A glutamate sits on a strand amid mostly nonpolar and aromatic neighbours at this site on the target, an ABM domain-containing protein from unclassified Chloroflexota. The binder is a nanobody. All structures here are modeled, and the binding effects estimated from them have not been tested experimentally.

Target sequence: MIVVAAKLKAVEGKGDELEKEFRKLAPKVLKDPGAIIYVVHRKVDAPNEFLVYEKYESGEALKFHGSTEHFREFSKAIATLLDGRPEVGIYNELT

Starting nanobody: QVQLVESGGGLVQAGASLRLSCAASGSIDSSDILSMGWYRQAPGKQRELVAAIYRLYGGINYADSVKGRFTISRDRAKNMVYLQMNSLKPEDTAVYYCNFLLLRTDYAEASWGQGTQVTVSS

Co-folded model of the target and the binder:
């Protein structure tokens, strides 16, 4: 299984708006074929910082997720909310 | 099957600039490319990330030591990645490796170039 870990930082004062966008997106991603986990975390001591943990059954599932309209809409909606570029990690699940 | 070829390395003075390029050859579907990036290895050291650009979330990672001096960019149509290296320092001396993360059926795979030498003299 393929895992994505992403760290996003909202511009000061935009953390709640970024959370709203994630709350709209996550249920839709979980309906994508082969999307196993899509969980968004807000950092306790830095409330503009978010961690996303994602798991996909296959490469095709990950490509499907990345091509959905709801993900494209999300990407456009958050473009002005982000402070800098997100940090992304790609992992192969071992266990 | 995928071959990565770096170019643009060389010997320069401290404070100079270089631009590295990397081209993918062979059969490659651009939709399979998760990231393009650069790693470097100095003699006796482990290979370290310099910069990577990801297709998801518009993600870009930089090593702290190169932030503000190096800029990664890509040409999606040509499956090429570039590294603009400004304000070069002797500690930037290394072999620079191009890296693509490729999506396979049920795993991600790293593909590596052969490397290009960058030497920065003081």
């Amino acid at each position: 299984m393929i895992v994505v870990a992403a760290k996003l930082k909202a511009v000061e004062g935009k953390g709640d708006e970024l959370e709203k966008e994630f709350r709209k997106l996550a249920p839709k991603v979980l309906k994508d074929p082969g999307a196993i986990i899509y969980v968004v975390h807000r950092k306790v001591d830095a409330p503009n910082e978010f961690l996303v943990y994602e798991k996909y059954e296959s490469g095709e599932a990950l490509k499907f997720h990345g091509s959905t309209e709801h993900f494209r809409e999300f990407s456009k909606a958050i473009a002005t909310l982000l402070d800098g570029r997100p940090e992304v990690g790609i992992y192969n699940e071992l266990t | 099957q995928v071959q990565l070829v770096e170019s643009g390395g060389g010997l320069v003075q401290a404070g100079a600039s270089l631009r590295l390029s990397c081209a993918a050859s062979g059969s490659i579907d651009s939709s399979d490319i998760l990231s393009m990036g650069w790693y470097r290895q100095a003699p006796g050291k482990q290979r370290e990330l310099v910069a990577a650009i990801y297709r998801l979330y518009g993600g870009i990672n930089y090593a702290d030591s190169v932030k503000g001096r190096f800029t990664i960019s890509r040409d999606r149509a040509k499956n090429m990645v570039y590294l603009q290296m400004n304000s070069l320092k002797p500690e930037d001396t290394a072999v620079y490796y191009c890296n693509f993360l490729l999506l396979r059926t049920d795993y991600a795979e790293a593909s590596w170039g052969q490397g290009t030498q960058v030497t920065v003299s003081s």

Numbering runs sequentially along each chain, not by an antibody scheme. Every change is made in the nanobody, and each variant is compared with the parent sequence, the best design so far.

## Variant 1

What does Y57I/R104N do? Predicted affinity decreases sharply. In the parent sequence, Y57 of CDR2 rests against target A6, F71, F74, P86 and V88 and hydrogen-bonds to target Y38 and E54, while R104 of CDR3 only grazes the target. The variant has no reliable modeled placement. Isoleucine's lack of a ring and hydroxyl is a plausible cause, though the changes are not separated.

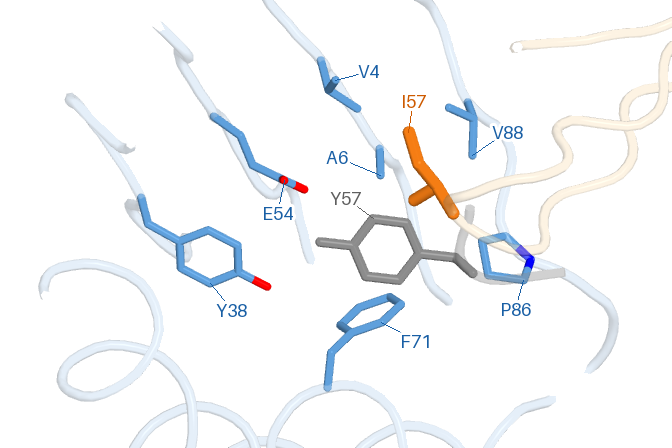
Y57I near target Y38, E54 and F71, with the old side chain gray, the new one orange and target residues blue. Dashes in these pictures mark polar contacts in a single prediction; the description keeps to bonds found in a majority of the models.

## Variant 2

How does G58D/G59V fare in CDR2? It is strongly disfavored by the calculation. Binder G58 originally makes a backbone hydrogen bond to target R85, and binder G59 skims target P86 and V88. The variant cannot be placed confidently, perhaps because larger residues crowd or stiffen this stretch.

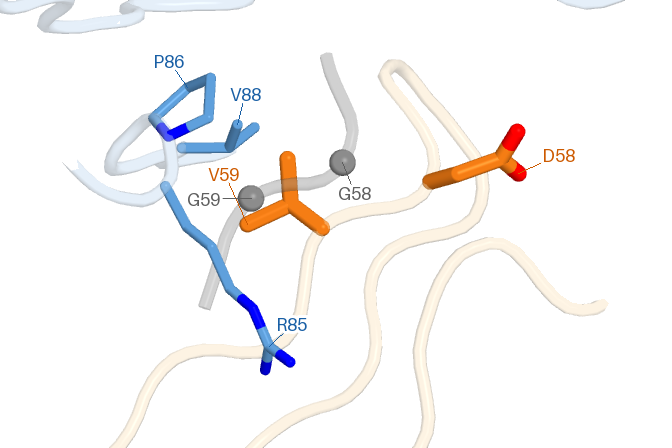
G58D/G59V beside target R85, P86 and V88.

## Variant 3

What follows from Y54F? It is predicted to boost binding and joins the parent sequence. This CDR2 ring loses its hydrogen bond to the backbone of target V88 but still lies against V88 and I90. The hydroxyl may not repay the cost of shedding water on such a nonpolar patch.

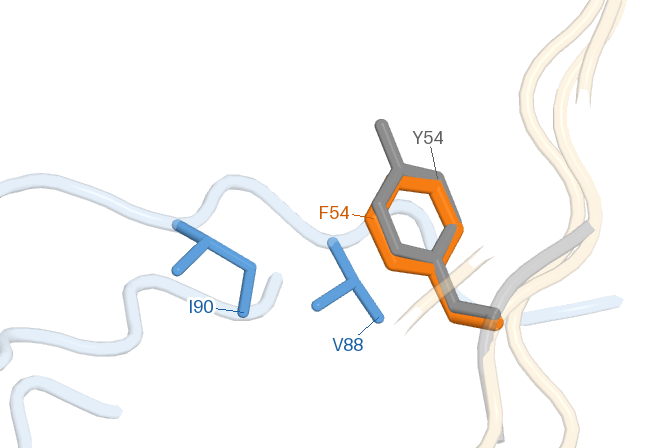
Y54F beside target V88 and I90.

## Variant 4

What about R104G? Predicted affinity is about the same, and the change is set aside. Arginine merely brushes target I2 and G59, and glycine still brushes the latter, so there seems little to lose.

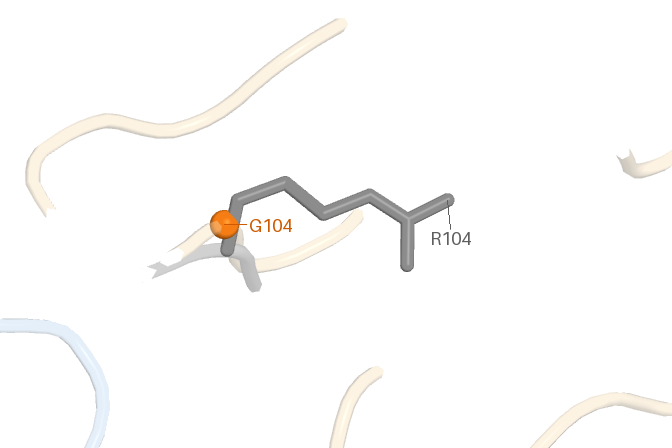
R104G, with no target residue near enough to draw.

## Variant 5

How does Y57G compare? Predicted binding is far weaker. Glycine gives up the ring's packing and the hydrogen bonds to target Y38 and E54, presumably leaving a pocket empty. Neighbouring binder L56 also loses contact with target V4.

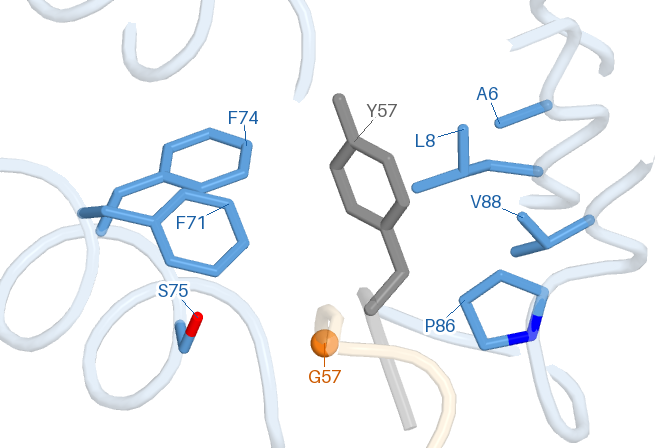
Y57G among target A6, F71, F74 and P86.

## Variant 6

What happens with Y57D? It is predicted to diminish binding greatly, and no dependable bound arrangement emerges. Aspartate would bring a short, negative side chain to nonpolar surroundings near target E54, probably a poor match in both shape and charge.

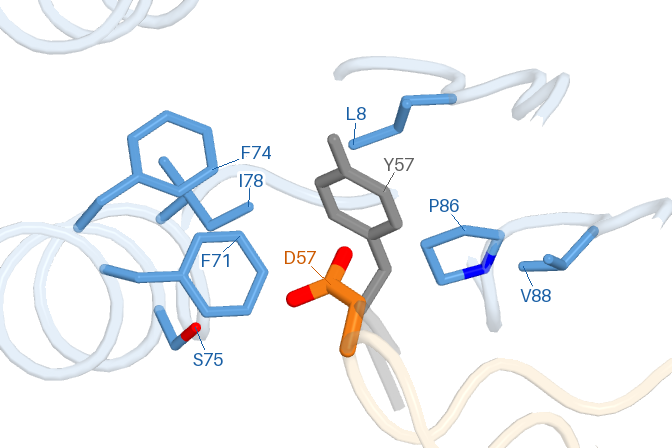
Y57D laid onto the parent's pose, near target F71, F74 and P86.

## Variant 7

Where does L34K/G58R/Y107E lead? Predicted binding is essentially unchanged, so the parent sequence stays. In CDR1, lysine meets target L62 and I90 as leucine does, plausibly through its hydrocarbon stem. Binder R58 retains the backbone bond to target R85, and position 107 in CDR3 stays peripheral.

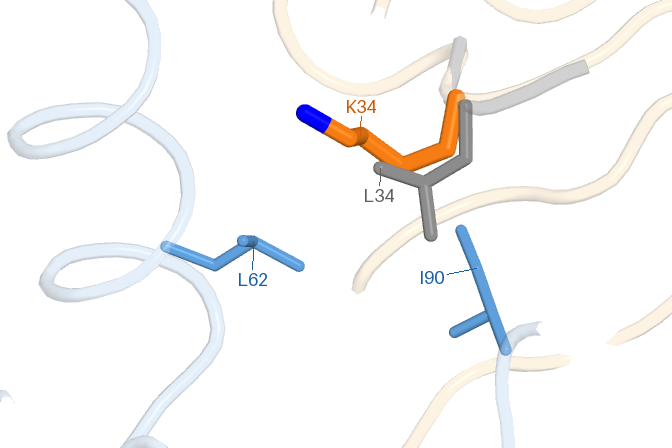
L34K beside target L62 and I90.

## Variant 8

What does D106S do in CDR3? Predicted affinity holds roughly steady, and the change is not kept. Aspartate only skims target M1, I2 and S58, and serine remains at the fringe by M1 and I2, suggesting that the charge matters little.

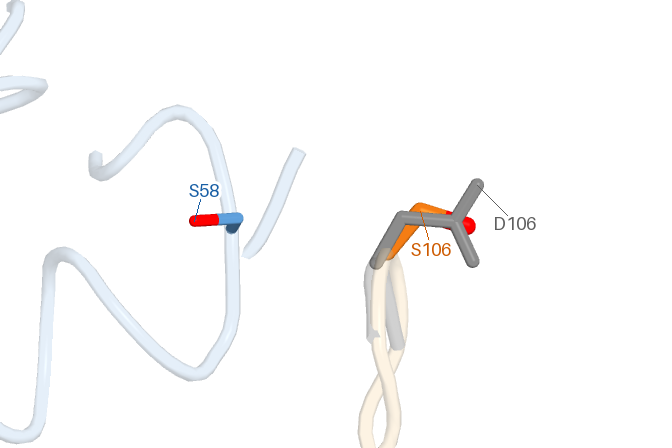
D106S near target S58.

## Variant 9

How does Y57F/Y107W fare? Predicted affinity decreases steeply. Binder F57 touches target A6, L8, F71 and P86 but cannot hydrogen-bond to Y38 or E54. Binder W107 remains marginal, so the missing hydroxyl at 57 is the likelier cause: a sheltered glutamate generally needs a polar partner.

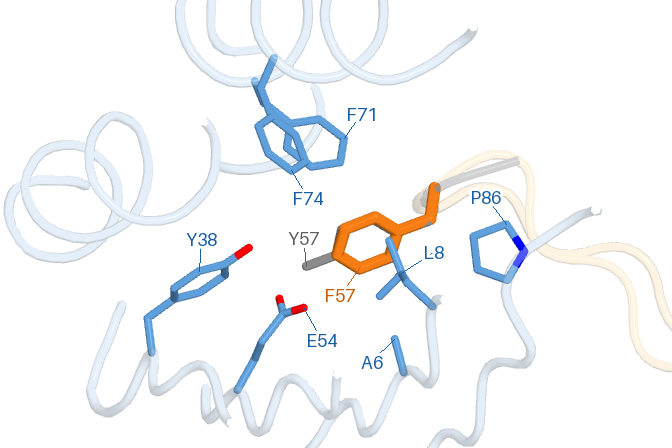
Y57F near target Y38, E54 and F71.

## Variant 10

What comes of G58E/G59S/I60E? Predicted binding is much weaker. Binder S59 gains hydrogen bonds to the backbone of target P86 and V88, and binder E60 forms a salt bridge with target R85. However, the backbone pairing of binder I60 with target P86 disappears, and the new polar contacts may not compensate.

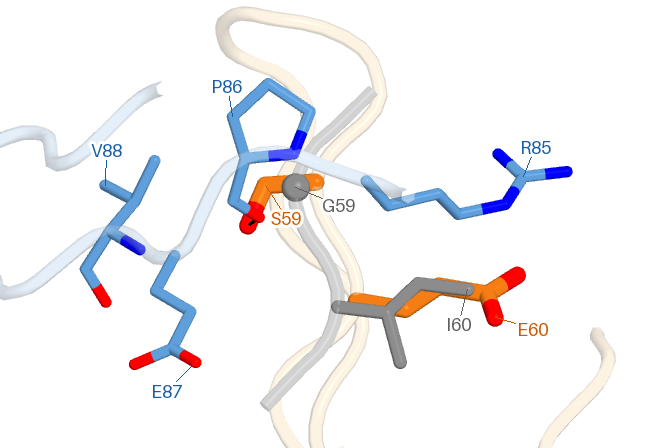
G59S/I60E along target R85, P86, E87 and V88.

## Variant 11

What is the effect of G58S/Y107K? The pair is favored by the calculation and carried forward. Binder S58 keeps the backbone bond to target R85, K107 grazes target I2 and N92 as tyrosine does, and binder L103 loses contact with target L62. These contacts do not explain the gain.

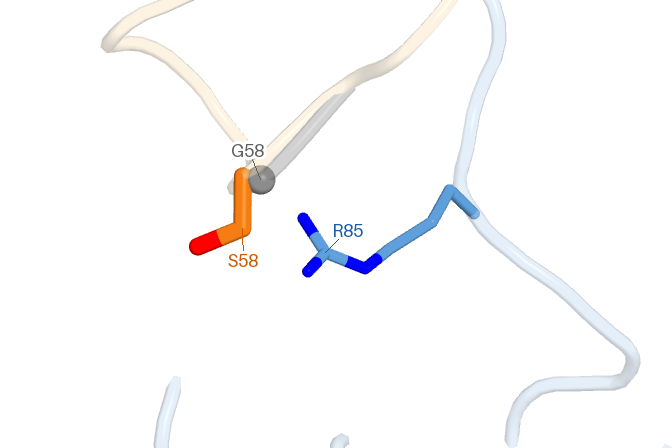
G58S beside target R85.

## Variant 12

How does I60L/L103W/K107Y compare? It is predicted to diminish binding greatly. Binder L60 and W103 keep their predecessors' partners, and Y107 stays peripheral. Elsewhere, binder L34 loses target I90, while binder L56 and D106 gain target L62 and M1, respectively. Bulky tryptophan might shift the fit, but no single change can be blamed.

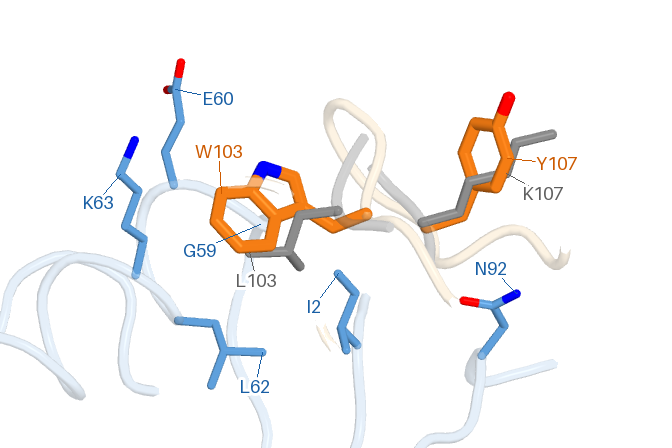
L103W/K107Y near target I2, G59, K63 and N92.

## Variant 13

What follows from Y57M? Predicted affinity decreases markedly, a large loss. Methionine reaches target L8, F71 and P86, but gives up A6, F74 and V88 along with the hydrogen bonds to Y38 and E54. Hydrophobic bulk alone appears insufficient.

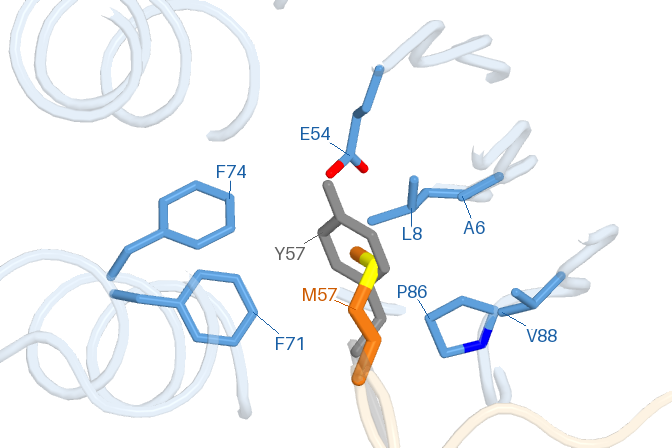
Y57M among target L8, E54, F71 and P86.

## Variant 14

What happens with Y57F/I60L? It is heavily disfavored by the calculation. Phenylalanine preserves the tyrosine's packing partners, and binder L60 preserves the contacts with target R85 and P86. The lost bonds to target Y38 and E54 again point to the hydroxyl, although I60L may contribute.

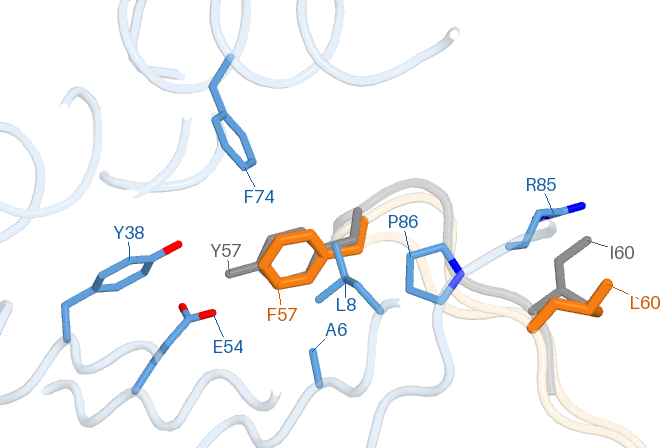
Y57F/I60L near target Y38, E54, R85 and P86.

## Variant 15

Where does Y57H/S58Y/L103M lead? Predicted binding is far weaker. Histidine hydrogen-bonds to target E54 but misses Y38, F74 and V88. Binder Y58 keeps its backbone bond, and M103 adds contact with target I2 and L62. The smaller ring at 57 may be an incomplete substitute, though its effect is not isolated.

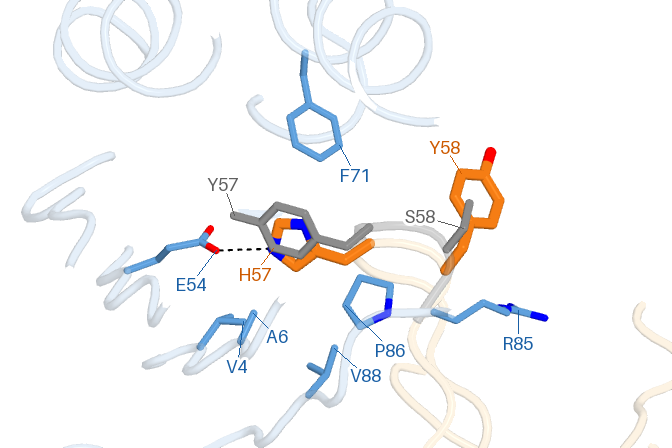
Y57H/S58Y near target E54, F71 and R85.

## Variant 16

What does S31L/I60T/D106N do? Predicted affinity decreases. In CDR1, leucine cannot keep serine's hydrogen bond to target K63. Binder T60 still meets target R85 and P86 but offers less nonpolar surface, while N106 stays marginal. Either of the first two changes could account for the loss.

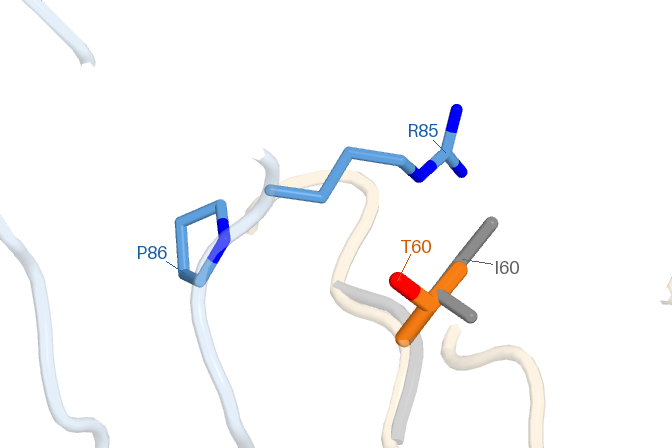
I60T beside target R85 and P86.

## Variant 17

How does Y57N/G59Y fare? The calculation strongly disfavors it and yields no trustworthy placement. Asparagine is probably too short to replace tyrosine, and a ring at binder position 59 may crowd target P86 and V88.

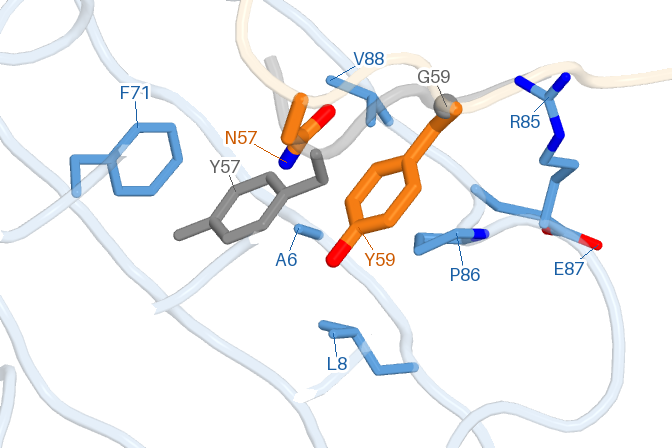
Y57N/G59Y laid onto the parent's pose, near target F71, P86 and V88.

## Variant 18

What comes of R55S/L103Y/R104G? Predicted affinity increases, and all three changes are kept. Binder Y103 adds target L62 to leucine's contacts with target G59 and K63. Binder L56 also reaches L62, T105 settles against target E60, and the backbone bond to target G59 passes from binder T105 to D106. Position 55 in CDR2 has no lasting contact before or after. R104G alone is neutral in an earlier parent, but here it might help CDR3 settle around the ring; the credit remains shared.

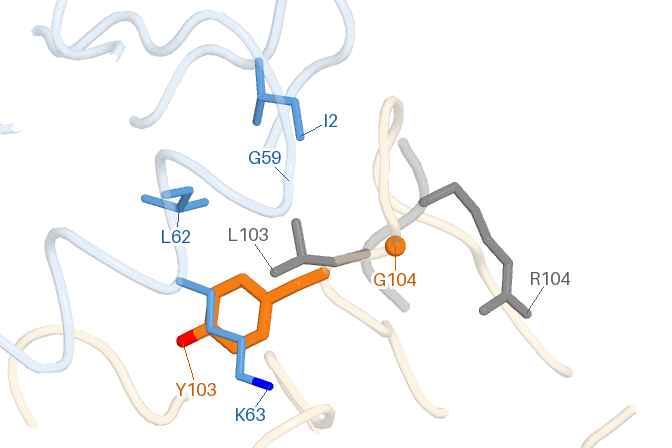
L103Y/R104G near target G59, L62 and K63.

## What the predictions favor

The best design is variant 18, which carries Y54F/R55S/G58S/L103Y/R104G/Y107K. Its predicted binding is far stronger than the starting nanobody's, and its interface is modeled with confidence.

Final sequence: QVQLVESGGGLVQAGASLRLSCAASGSIDSSDILSMGWYRQAPGKQRELVAAIFSLYSGINYADSVKGRFTISRDRAKNMVYLQMNSLKPEDTAVYYCNFLLYGTDKAEASWGQGTQVTVSS

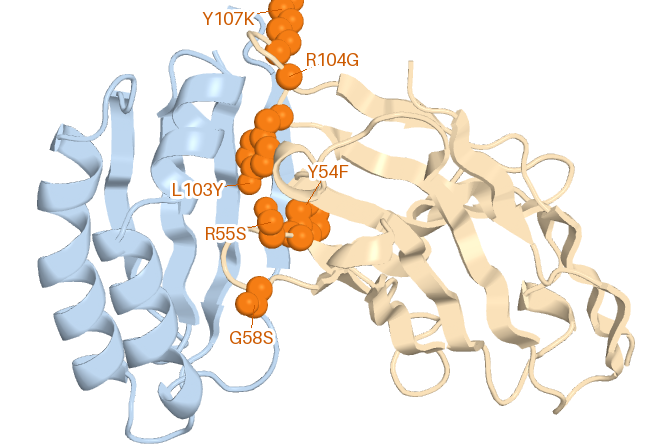
The final complex, with the target pale blue, the binder pale orange and side chains that differ from the start as orange spheres.

Above all, the predictions favor tyrosine at binder position 57, with its ring in the nonpolar pocket and its hydroxyl meeting target Y38 and E54. At binder position 54, over target V88 and I90, they prefer phenylalanine to tyrosine. Binder S58, I60 and N61 hydrogen-bond along target R85 to V88, L34 and L101 cover target I90, and D32 pairs with target K63. Tyrosine at binder position 103 suits the target helix, at least with its accompanying changes, while positions 104, 106 and 107 appear more tolerant.

The calculations argue against replacing binder Y57. More tentatively, since the evidence comes from combined changes, they also disfavor enlarging binder G59, replacing I60, or putting an acid at 58 or tryptophan at 103.